# Reshaping an antibody Fv against a HicA family toxin

The target was a HicA family addiction module toxin from Caldithrix sp. RBG_13_44_9.

Target sequence: MSGRATIDLKVVRKKLRKLGFEEFKGAKHEKWKHPDGRIVMLSRGNQDVGPTLLKSICSQAIIDVHTFLKT

Starting Fv, numbered sequentially along each chain: VH: QVQLQESGGGLVQPRGSLKLSCAASGFDFSNSFMNWVRQAPGKGLEWVARINAKNQNYATYYADSVRDRFTISRDDSQSMLYLQMNNLKTEDTGIYYCVRLDPSGTFDYWGQGTTLTVSS VL: DIQLTQSPSSLAVSAGEKVTMNCKSSQNLSYNKYGKNFLAWYRQKPGQSPKLLIYWASDRYSGVPDRFTGSGSGTDFTLTISSVQAEDLAVYYCKQELLYPTFGGGTKLEIK

Co-folded model of the target and the binder:
């Protein structure tokens, strides 16, 4: 069993910002809001993002994974 | 190849009801936010309603002009968007567009529209 | 509600001329200070549904000719067509892209 496709959480945050999301401060969990009401929840910390978490993030952002990675 | 096809428009009397449909194809409908936008004859555009995807709990949002009279809904298994319109008024007359929200947060694909006429 | 006021309401120009039209928002649309202004421009040709031209105030949508330029920030936005062509006969709408979106009243462009 091997899987090595991960992406730095810092990169994920940068892509969310380019897509128009902004971090909502003061929330219990790391929460990113888009002005059109979309919400993306991230886990705490500076962890690498694996395929499962990446798929969840993209689903919340209403963007396919391929397009997200190219952002 | 994104296609949005509205149907179900027609002539209805005031206080009547009508249900619009929109068949979607060529994209991942179940993960898309969907909208209705209308245009009265010879007038500008008015956003009517939005329904979010399943992972956003299918949350719905309505313009004040239609709140409590219109209900937006979807069937992800059939890639269908709906608008149930009750207690219709003459000011509801217009072309109704099915509209996709794209990843940039804007309306990138519009159907051809279906016409609702509310007249006694 | 965020009000968008477009000007002029209509104009007529000759093919090849430069056209500028404006959209003023009652509220600042620079929601994300690191990102974009949440304003889009649409073209609606006679008898057709609207088509997206510009998003995030200044980004051209795929396939949109480079004669279309969006500019501005905050509350004041401009759509410019650098050399108008016959197929640009349309009504142009701006739209703010927050949770409860609103459209401007439109600018009708006619070709002499």
């Amino acid at each position: 069993m091997s899987g090595r496709a991960t992406i730095d959480l810092k990169v994920v945050r940068k892509k969310l910002r380019k897509l128009g999301f902004e971090e909502f401060k003061g929330a219990k969990h790391e929460k990113w809001k888009h002005p059109d009401g979309r919400i993306v929840m991230l886990s705490r910390g500076n962890q690498d993002v694996g395929p499962t978490l990446l798929k969840s993030i993209c689903s919340q952002a209403i963007i396919d994974v391929h397009t997200f990675l190219k952002t | 190849q994104v296609q949005l096809q509205e149907s179900g428009g027609g002539l209805v009397q005031p206080r009547g009801s009508l249900k619009l449909s929109c068949a979607a194809s060529g994209f991942d409908f179940s993960n898309s936010f969907m909208n209705w936008v209308r245009q009265a004859p010879g007038k500008g555009l008015e956003w009517v309603a939005r329904i979010n995807a399943k992972n956003q709990n299918y949350a719905t949002y309505y313009a004040d002009s239609v709140r409590d009279r219109f209900t937006i809904s979807r069937d992800d298994s059939q890639s269908m968007l709906y608008l149930q319109m009750n207690n219709l008024k003459t000011e509801d007359t217009g072309i109704y567009y099915c509209v996709r929200l794209d990843p940039s947060g804007t309306f990138d694909y519009w159907g051809q529209g279906t016409t609702l006429t509310v007249s006694s | 509600d965020i009000q968008l006021t477009q000007s002029p309401s209509s104009l007529a120009v000759s093919a090849g001329e430069k056209v500028t039209m404006n959209c003023k928002s009652s509220q600042n649309l620079s929601y994300n200070k690191y990102g974009k202004n949440f304003l889009a421009w649409y073209r609606q040709k006679p008898g057709q549904s609207p088509k997206l031209l510009i998003y995030w105030a200044s980004d051209r949508y795929s396939g949109v000719p480079d004669r279309f330029t969006g500019s501005g920030s905050g509350t004041d936005f401009t759509l410019t067509i650098s050399s108008v062509q016959a197929e640009d006969l349309a009504v142009y709408y701006c739209k703010q892209e927050l949770l409860y979106p609103t459209f401007g009243g439109g600018t009708k462009l006619e070709i002499k």

All structures and binding changes here came from a model's predictions of each variant's interface, not from measurements.

## VH Gly105Arg and VL Leu98Glu

VH Gly105 lay at the edge of contact with the target's His34, Asp36 and Arg38, and VL Leu98 packed on its Pro35. With both replaced, predicted binding was weaker. The model could not place the variant reliably. A long, charged side chain may have crowded the first site, and a carboxylate is a poor partner for a proline ring.

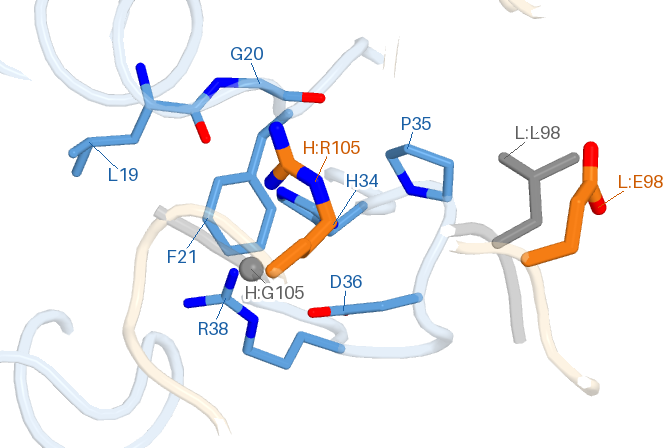
VH Gly105Arg and VL Leu98Glu, overlaid on the parent's pose near target Pro35, Asp36 and Arg38, with old side chains gray, new ones orange and the target blue. Throughout, dashed lines are the polar contacts of just the one model drawn; the text counts only contacts that most of the models share.

## VH Phe33Tyr and VL Tyr31Phe

This pair added one hydroxyl and removed another. VH Phe33 had rested on the target's Arg38 and Ile62, and VL Tyr31 on its Pro35. Predicted binding weakened, and no dependable pose emerged to show which ring was responsible.

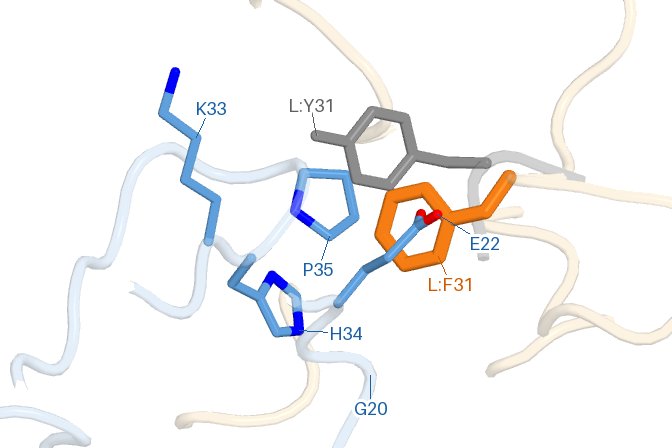
VL Tyr31Phe, overlaid on the parent's pose near target Glu22 and Pro35.

## VH Gly105Glu and VL Leu99Ser

VH Gly105 sat close to the target's Asp36, while VL Leu99 packed on that residue and made a backbone-to-backbone hydrogen bond with target Pro35. Predicted binding was far weaker. The pose was uncertain, but glutamate could have repelled the aspartate, and serine offered little surface for packing.

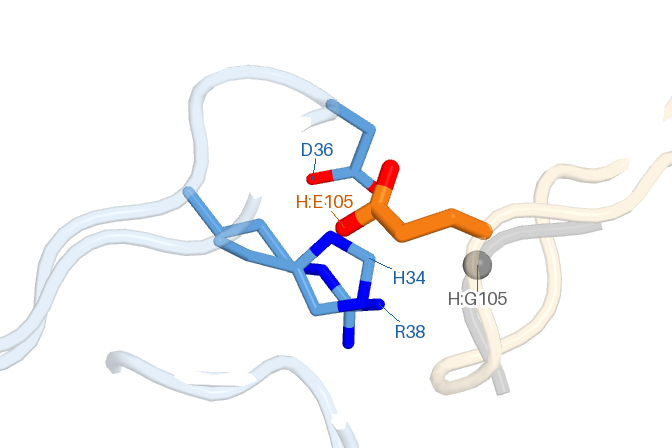
VH Gly105Glu, overlaid on the parent's pose near target His34, Asp36 and Arg38.

## VH Arg50Ser and VH Leu101Tyr

VH Arg50 hydrogen-bonded to the backbone of target Asp36, a residue VH Leu101 only grazed. The variant was predicted to bind more weakly, so the starting design remained the parent. The model settled on no clear arrangement, though serine was probably too short to preserve arginine's bond.

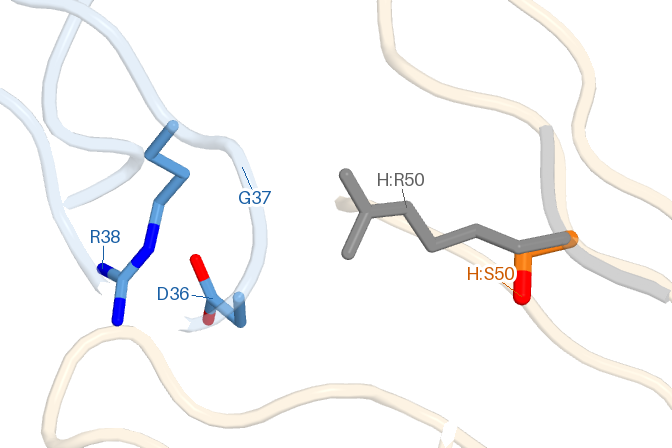
VH Arg50Ser, overlaid on the parent's pose near target Asp36, Gly37 and Arg38.

## VH Pro103Tyr and VL Leu98Phe

VH Pro103, in CDR-H3, packed on the target's Ile63 and bonded through its backbone to target Arg38. VL Leu98 lay against target Pro35. Two aromatic replacements made predicted binding far stronger, and this variant became the parent.

VH Tyr103 kept both contacts and also reached the target's Leu19 and Thr67, while VL Phe98 stayed on the proline. VH Asn31 gained a hydrogen bond to target Ser59. Broader coverage of a largely nonpolar patch was a plausible reason, though either ring could have contributed.

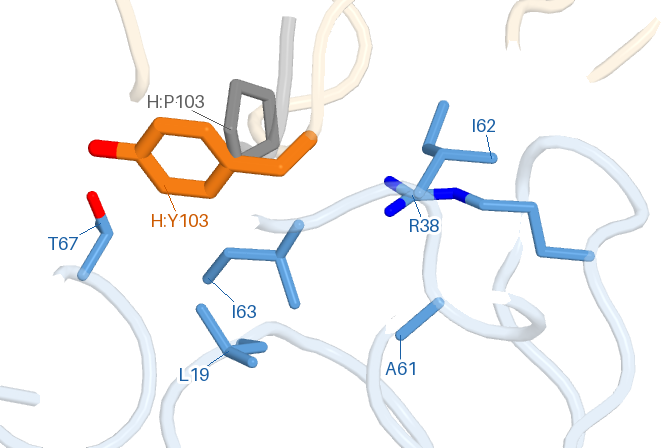
VH Pro103Tyr among target Leu19, Arg38, Ile63 and Thr67.

## VH Phe33Val and VH Gln56Ile

VH Phe33 spanned the target's Arg38 and Ile62, and VH Gln56 hydrogen-bonded to the backbone of its Ile39 and Gln60. Predicted binding came out weaker. Valine reached only Ile62, and isoleucine, having no polar side chain, gave up both bonds. Either loss could explain the drop.

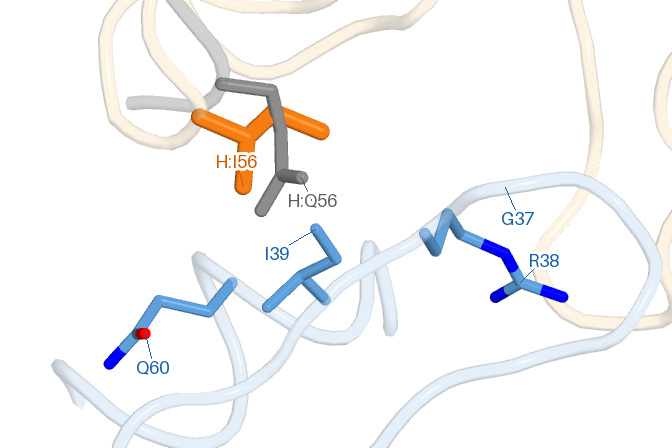
VH Gln56Ile beside target Ile39 and Gln60.

## VH Ser104Thr and VH Gly105Ser

Both old residues only brushed the target, VH Ser104 at Arg38 and VH Gly105 at Asp36 and Arg38. Predicted binding strengthened, and both replacements were carried forward.

VH Thr104 remained marginal, but VH Ser105 packed on target Asp36 and hydrogen-bonded to both it and Arg38. VH Tyr103 also picked up target Ile62. A small hydroxyl, able to donate and accept hydrogen bonds, seemed well suited to these oppositely charged neighbors.

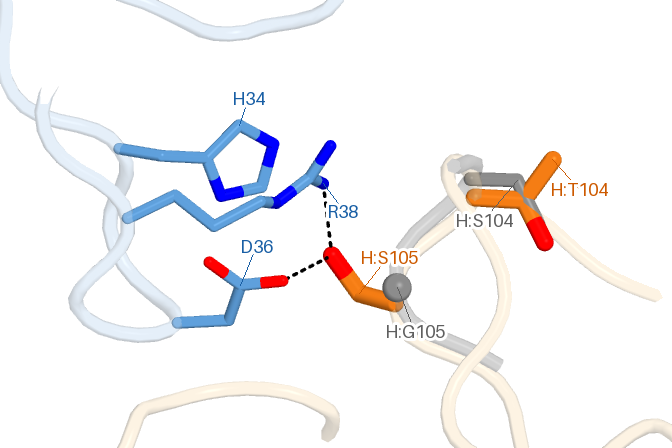
VH Ser104Thr and VH Gly105Ser near target His34, Asp36 and Arg38.

## VL Asn32Gly and VL Glu97Gly

VL Asn32 bonded to the backbone of target Arg17 and packed on target Glu22. VL Glu97 scarcely met target Asp36. With two glycines, predicted binding was stronger, giving a new parent.

Neither glycine made much contact, but their CDR-L1 neighbors gained. VL Lys33 packed on target Arg17 and bonded through its backbone to Glu22, and VL Lys36 bonded to the backbone of target Lys18. Glycine may have let the loop settle differently, and removing an acid near target Asp36 may also have helped.

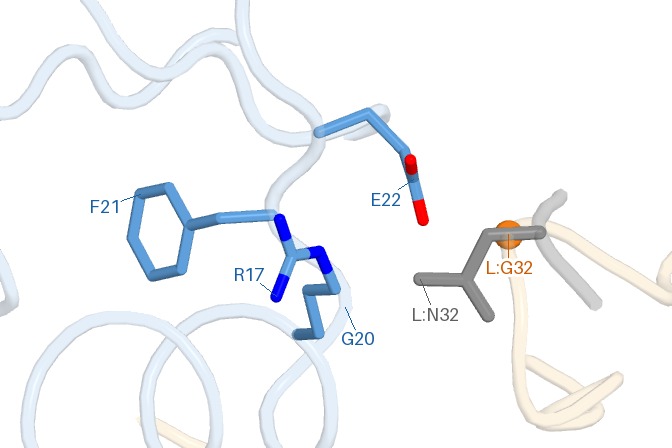
VL Asn32Gly near target Arg17, Phe21 and Glu22.

## VH Tyr103Pro and VL Gly32Asn

These replacements restored two starting residues. VH Tyr103 had covered the target's Leu19, Ile62, Ile63 and Thr67, while VL Gly32 hardly reached its Glu22. Predicted binding was weaker. Proline packed only on target Ile63. Asparagine bonded to the target backbone again, but VL Lys33 lost its hold, suggesting that one residue's bonds can come at a neighbor's expense.

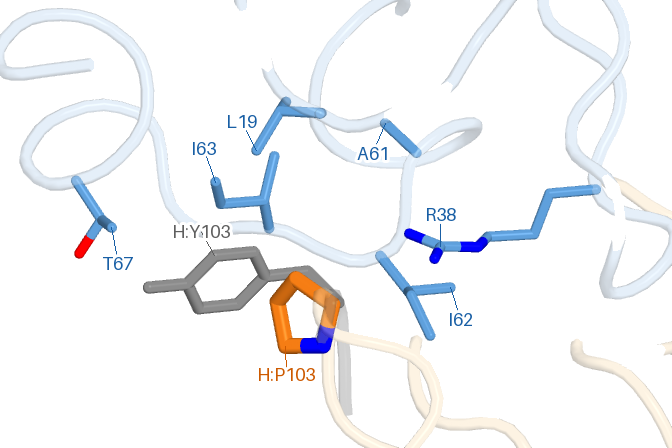
VH Tyr103Pro near target Leu19, Ile62, Ile63 and Thr67.

## VH Asp102Trp and VH Tyr103His

VH Asp102 skimmed the target's Arg38 and Ile62, next to the patch under VH Tyr103. Predicted binding was about the same, and the parent stayed. Tryptophan made little contact. Histidine lost target Leu19 and Thr67 but kept both isoleucines and the backbone bond, so a smaller aromatic ring appeared sufficient in this pairing.

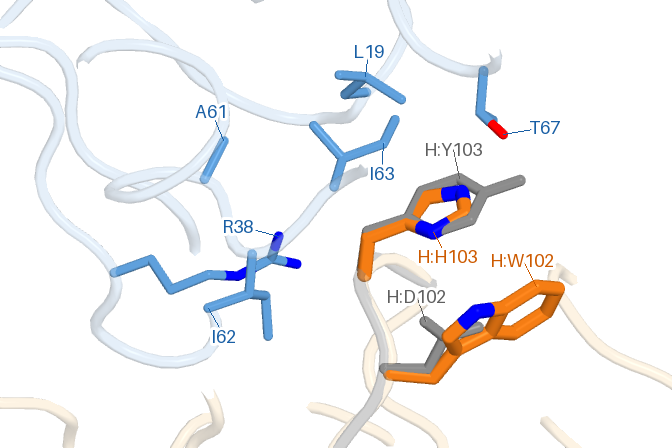
VH Asp102Trp and VH Tyr103His near target Arg38, Ile62 and Ile63.

## VH Asp102Thr and VH Tyr103Phe

The same peripheral aspartate and well-packed tyrosine were replaced again. Predicted binding hardly moved, and neither replacement was kept. Threonine stayed at the margin, while phenylalanine reproduced every tyrosine contact, implying that the hydroxyl added little.

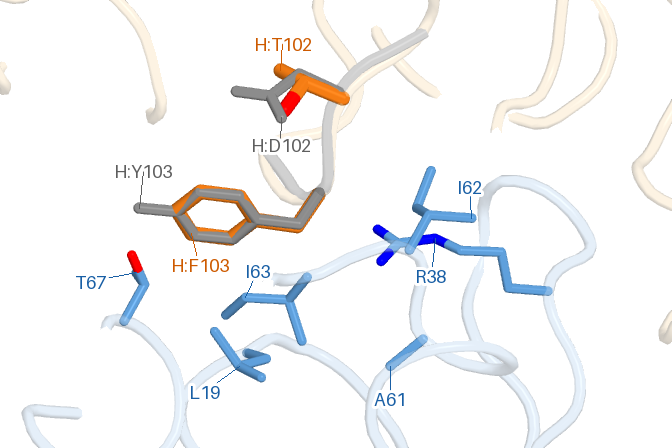
VH Asp102Thr and VH Tyr103Phe near target Leu19, Ile62, Ile63 and Thr67.

## VH Phe33Lys and VL Leu99Arg

Positive charges replaced VH Phe33, which lay on target Arg38 and Ile62, and VL Leu99, which held target Pro35 and Asp36. The result was far weaker predicted binding. Both new residues kept those contacts, but lysine put its charge close to target Arg38. VH Arg50 lost its bond, and VH Leu101 and Tyr103 slipped off target Ile62. Repulsion may have unsettled the surrounding interface.

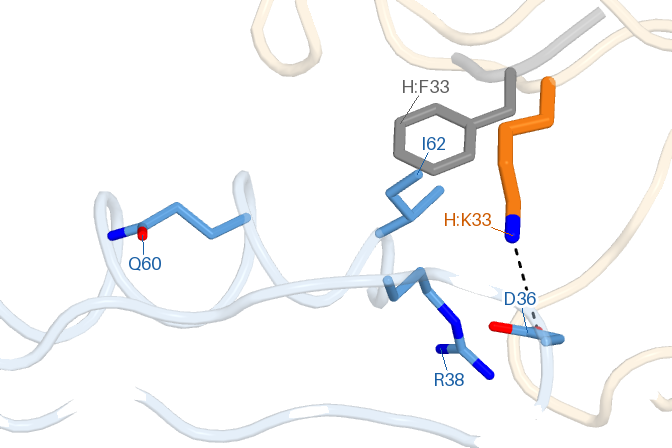
VH Phe33Lys beside target Arg38 and Ile62.

## VH Ser105Gln and VL Phe98Lys

VH Ser105 bridged the target's Asp36 and Arg38, and VL Phe98 covered its Pro35. This variant was predicted to bind far more weakly. Glutamine bonded to target His34 instead, lysine largely left the proline, and packing on target Ile62 thinned. Glutamine was probably too long for the bridge, and lysine a poor substitute for a flat, nonpolar face.

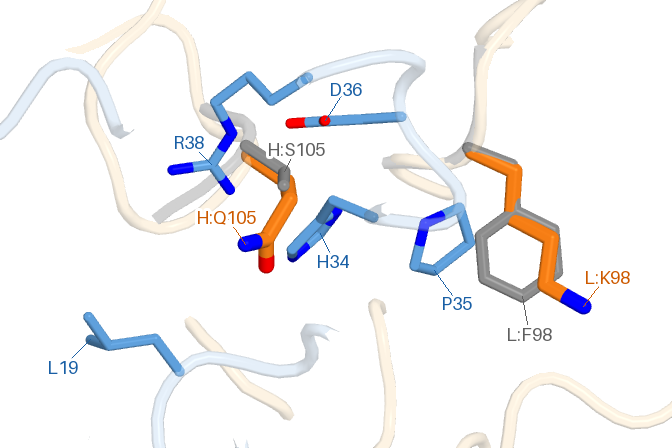
VH Ser105Gln and VL Phe98Lys near target His34, Pro35, Asp36 and Arg38.

## VH Tyr103Pro and VH Ser105Gly

Two CDR-H3 positions reverted, removing the ring on the target's nonpolar patch and the hydroxyl between its Asp36 and Arg38. Predicted binding became far weaker. Proline packed on target Ile63 alone, glycine made no hydrogen bonds, and VL Lys33 lost its contacts too. New bonds from VH Asn55 and VL Tyr31 apparently could not compensate.

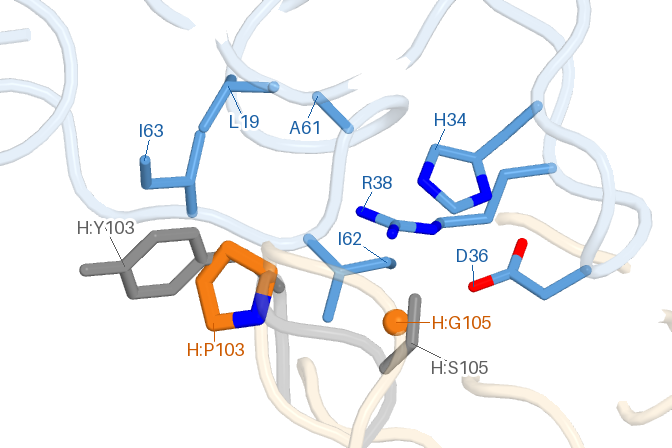
VH Tyr103Pro and VH Ser105Gly near target Leu19, Asp36, Arg38 and Ile63.

## VL Gly32Tyr and VL Leu99Ser

VL Gly32 lay just off target Glu22, and VL Leu99 engaged target Pro35 and Asp36. Weaker predicted binding followed. Tyrosine packed on target Arg17 and Glu22, but VL Lys33 lost both, as it had with asparagine next door. Serine kept the backbone bond but stopped packing on target Asp36. Both changes may have carried a cost.

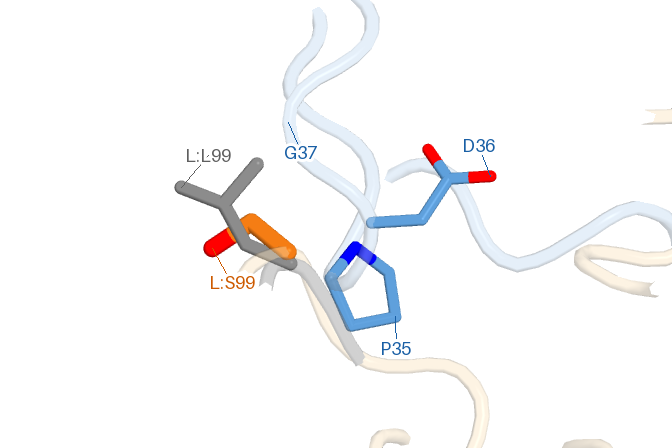
VL Leu99Ser beside target Pro35, Asp36 and Gly37.

## VH Tyr103Leu and VL Lys36Asn

VH Tyr103 and VL Lys36 both packed on target Leu19, and the lysine also bonded to the backbone of target Lys18. Predicted binding was far weaker. Asparagine kept that bond, but neither new residue reached Leu19. Leucine packed only on target Ile63, and VH Ser105 lost its bond to target Arg38. Nonpolar character alone seemed unable to replace a ring, though the shorter VL side chain may have shared the blame.

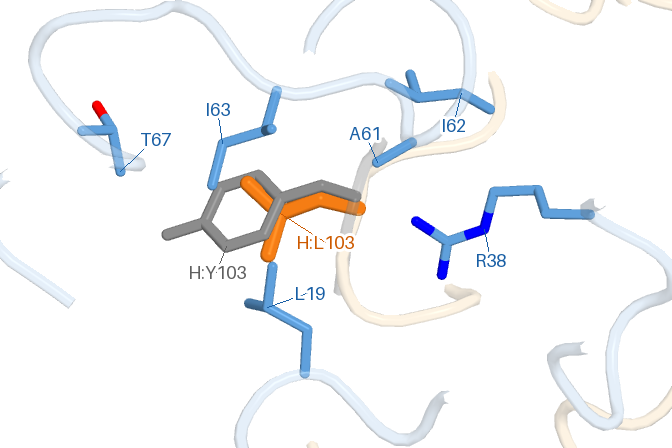
VH Tyr103Leu near target Leu19, Ile62, Ile63 and Thr67.

## VH Asn31Gln and VL Leu99Met

In this parent, VH Asn31 only skirted the target's Ser59 and Ile62, while VL Leu99 sat against its Pro35 and Asp36. Predicted binding was essentially unchanged, so the parent was retained. Glutamine bonded to target Ser59, and methionine kept leucine's contacts while adding target Gly37. These extra contacts brought no clear gain.

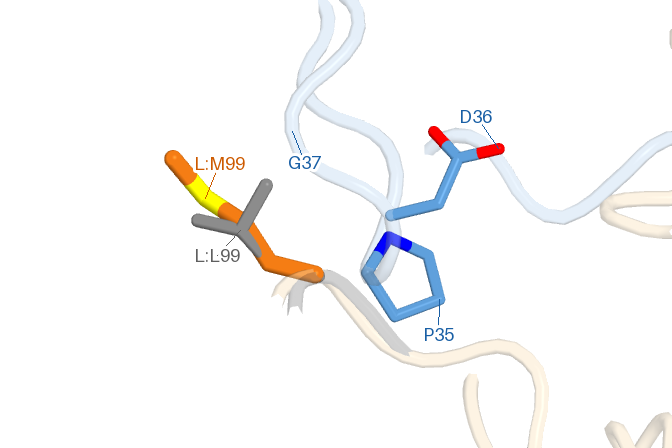
VL Leu99Met beside target Pro35, Asp36 and Gly37.

## What this target wants from a binder

The best design carried VH Pro103Tyr, Ser104Thr and Gly105Ser with VL Asn32Gly, Glu97Gly and Leu98Phe. Its interface was modelled with confidence, and its predicted binding was far stronger than the starting Fv's.

Final Fv: VH: QVQLQESGGGLVQPRGSLKLSCAASGFDFSNSFMNWVRQAPGKGLEWVARINAKNQNYATYYADSVRDRFTISRDDSQSMLYLQMNNLKTEDTGIYYCVRLDYTSTFDYWGQGTTLTVSS VL: DIQLTQSPSSLAVSAGEKVTMNCKSSQNLSYGKYGKNFLAWYRQKPGQSPKLLIYWASDRYSGVPDRFTGSGSGTDFTLTISSVQAEDLAVYYCKQGFLYPTFGGGTKLEIK

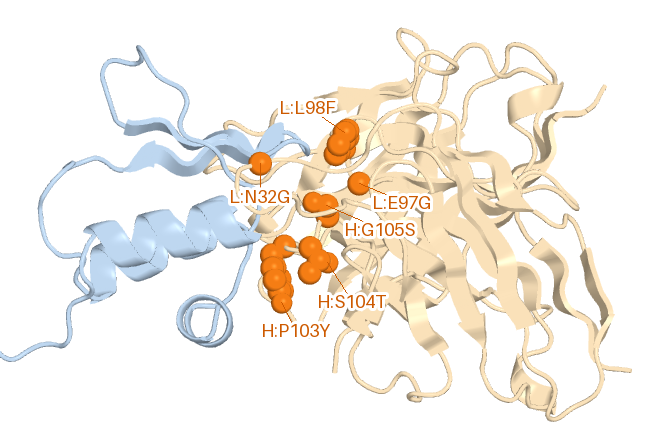
The final complex, with the target pale blue, the binder pale orange and side chains that differ from the start as orange spheres.

Because replacements came in pairs, each preference is an inference. The predictions favored an aromatic ring at VH 103 over the target's Leu19, Ile62 and Ile63, and a small hydroxyl at VH 105 between its Asp36 and Arg38. Around target Pro35 and Asp36, they favored phenylalanine at VL 98 and leucine or methionine at VL 99.

They also favored keeping VH Phe33 on target Arg38 and Ile62, and VH Arg50 and Gln56 as hydrogen-bond partners for the target backbone. Glycine at VL 32 appeared to let VL Lys33 engage the target, alongside VL Lys36. VH 102 tolerated varied side chains.

The choices to avoid, on these predictions, were proline or leucine at VH 103, long side chains at VH 105, larger residues at VL 32, serine at VL 99, and charges at VH 33, VL 98 or VL 99.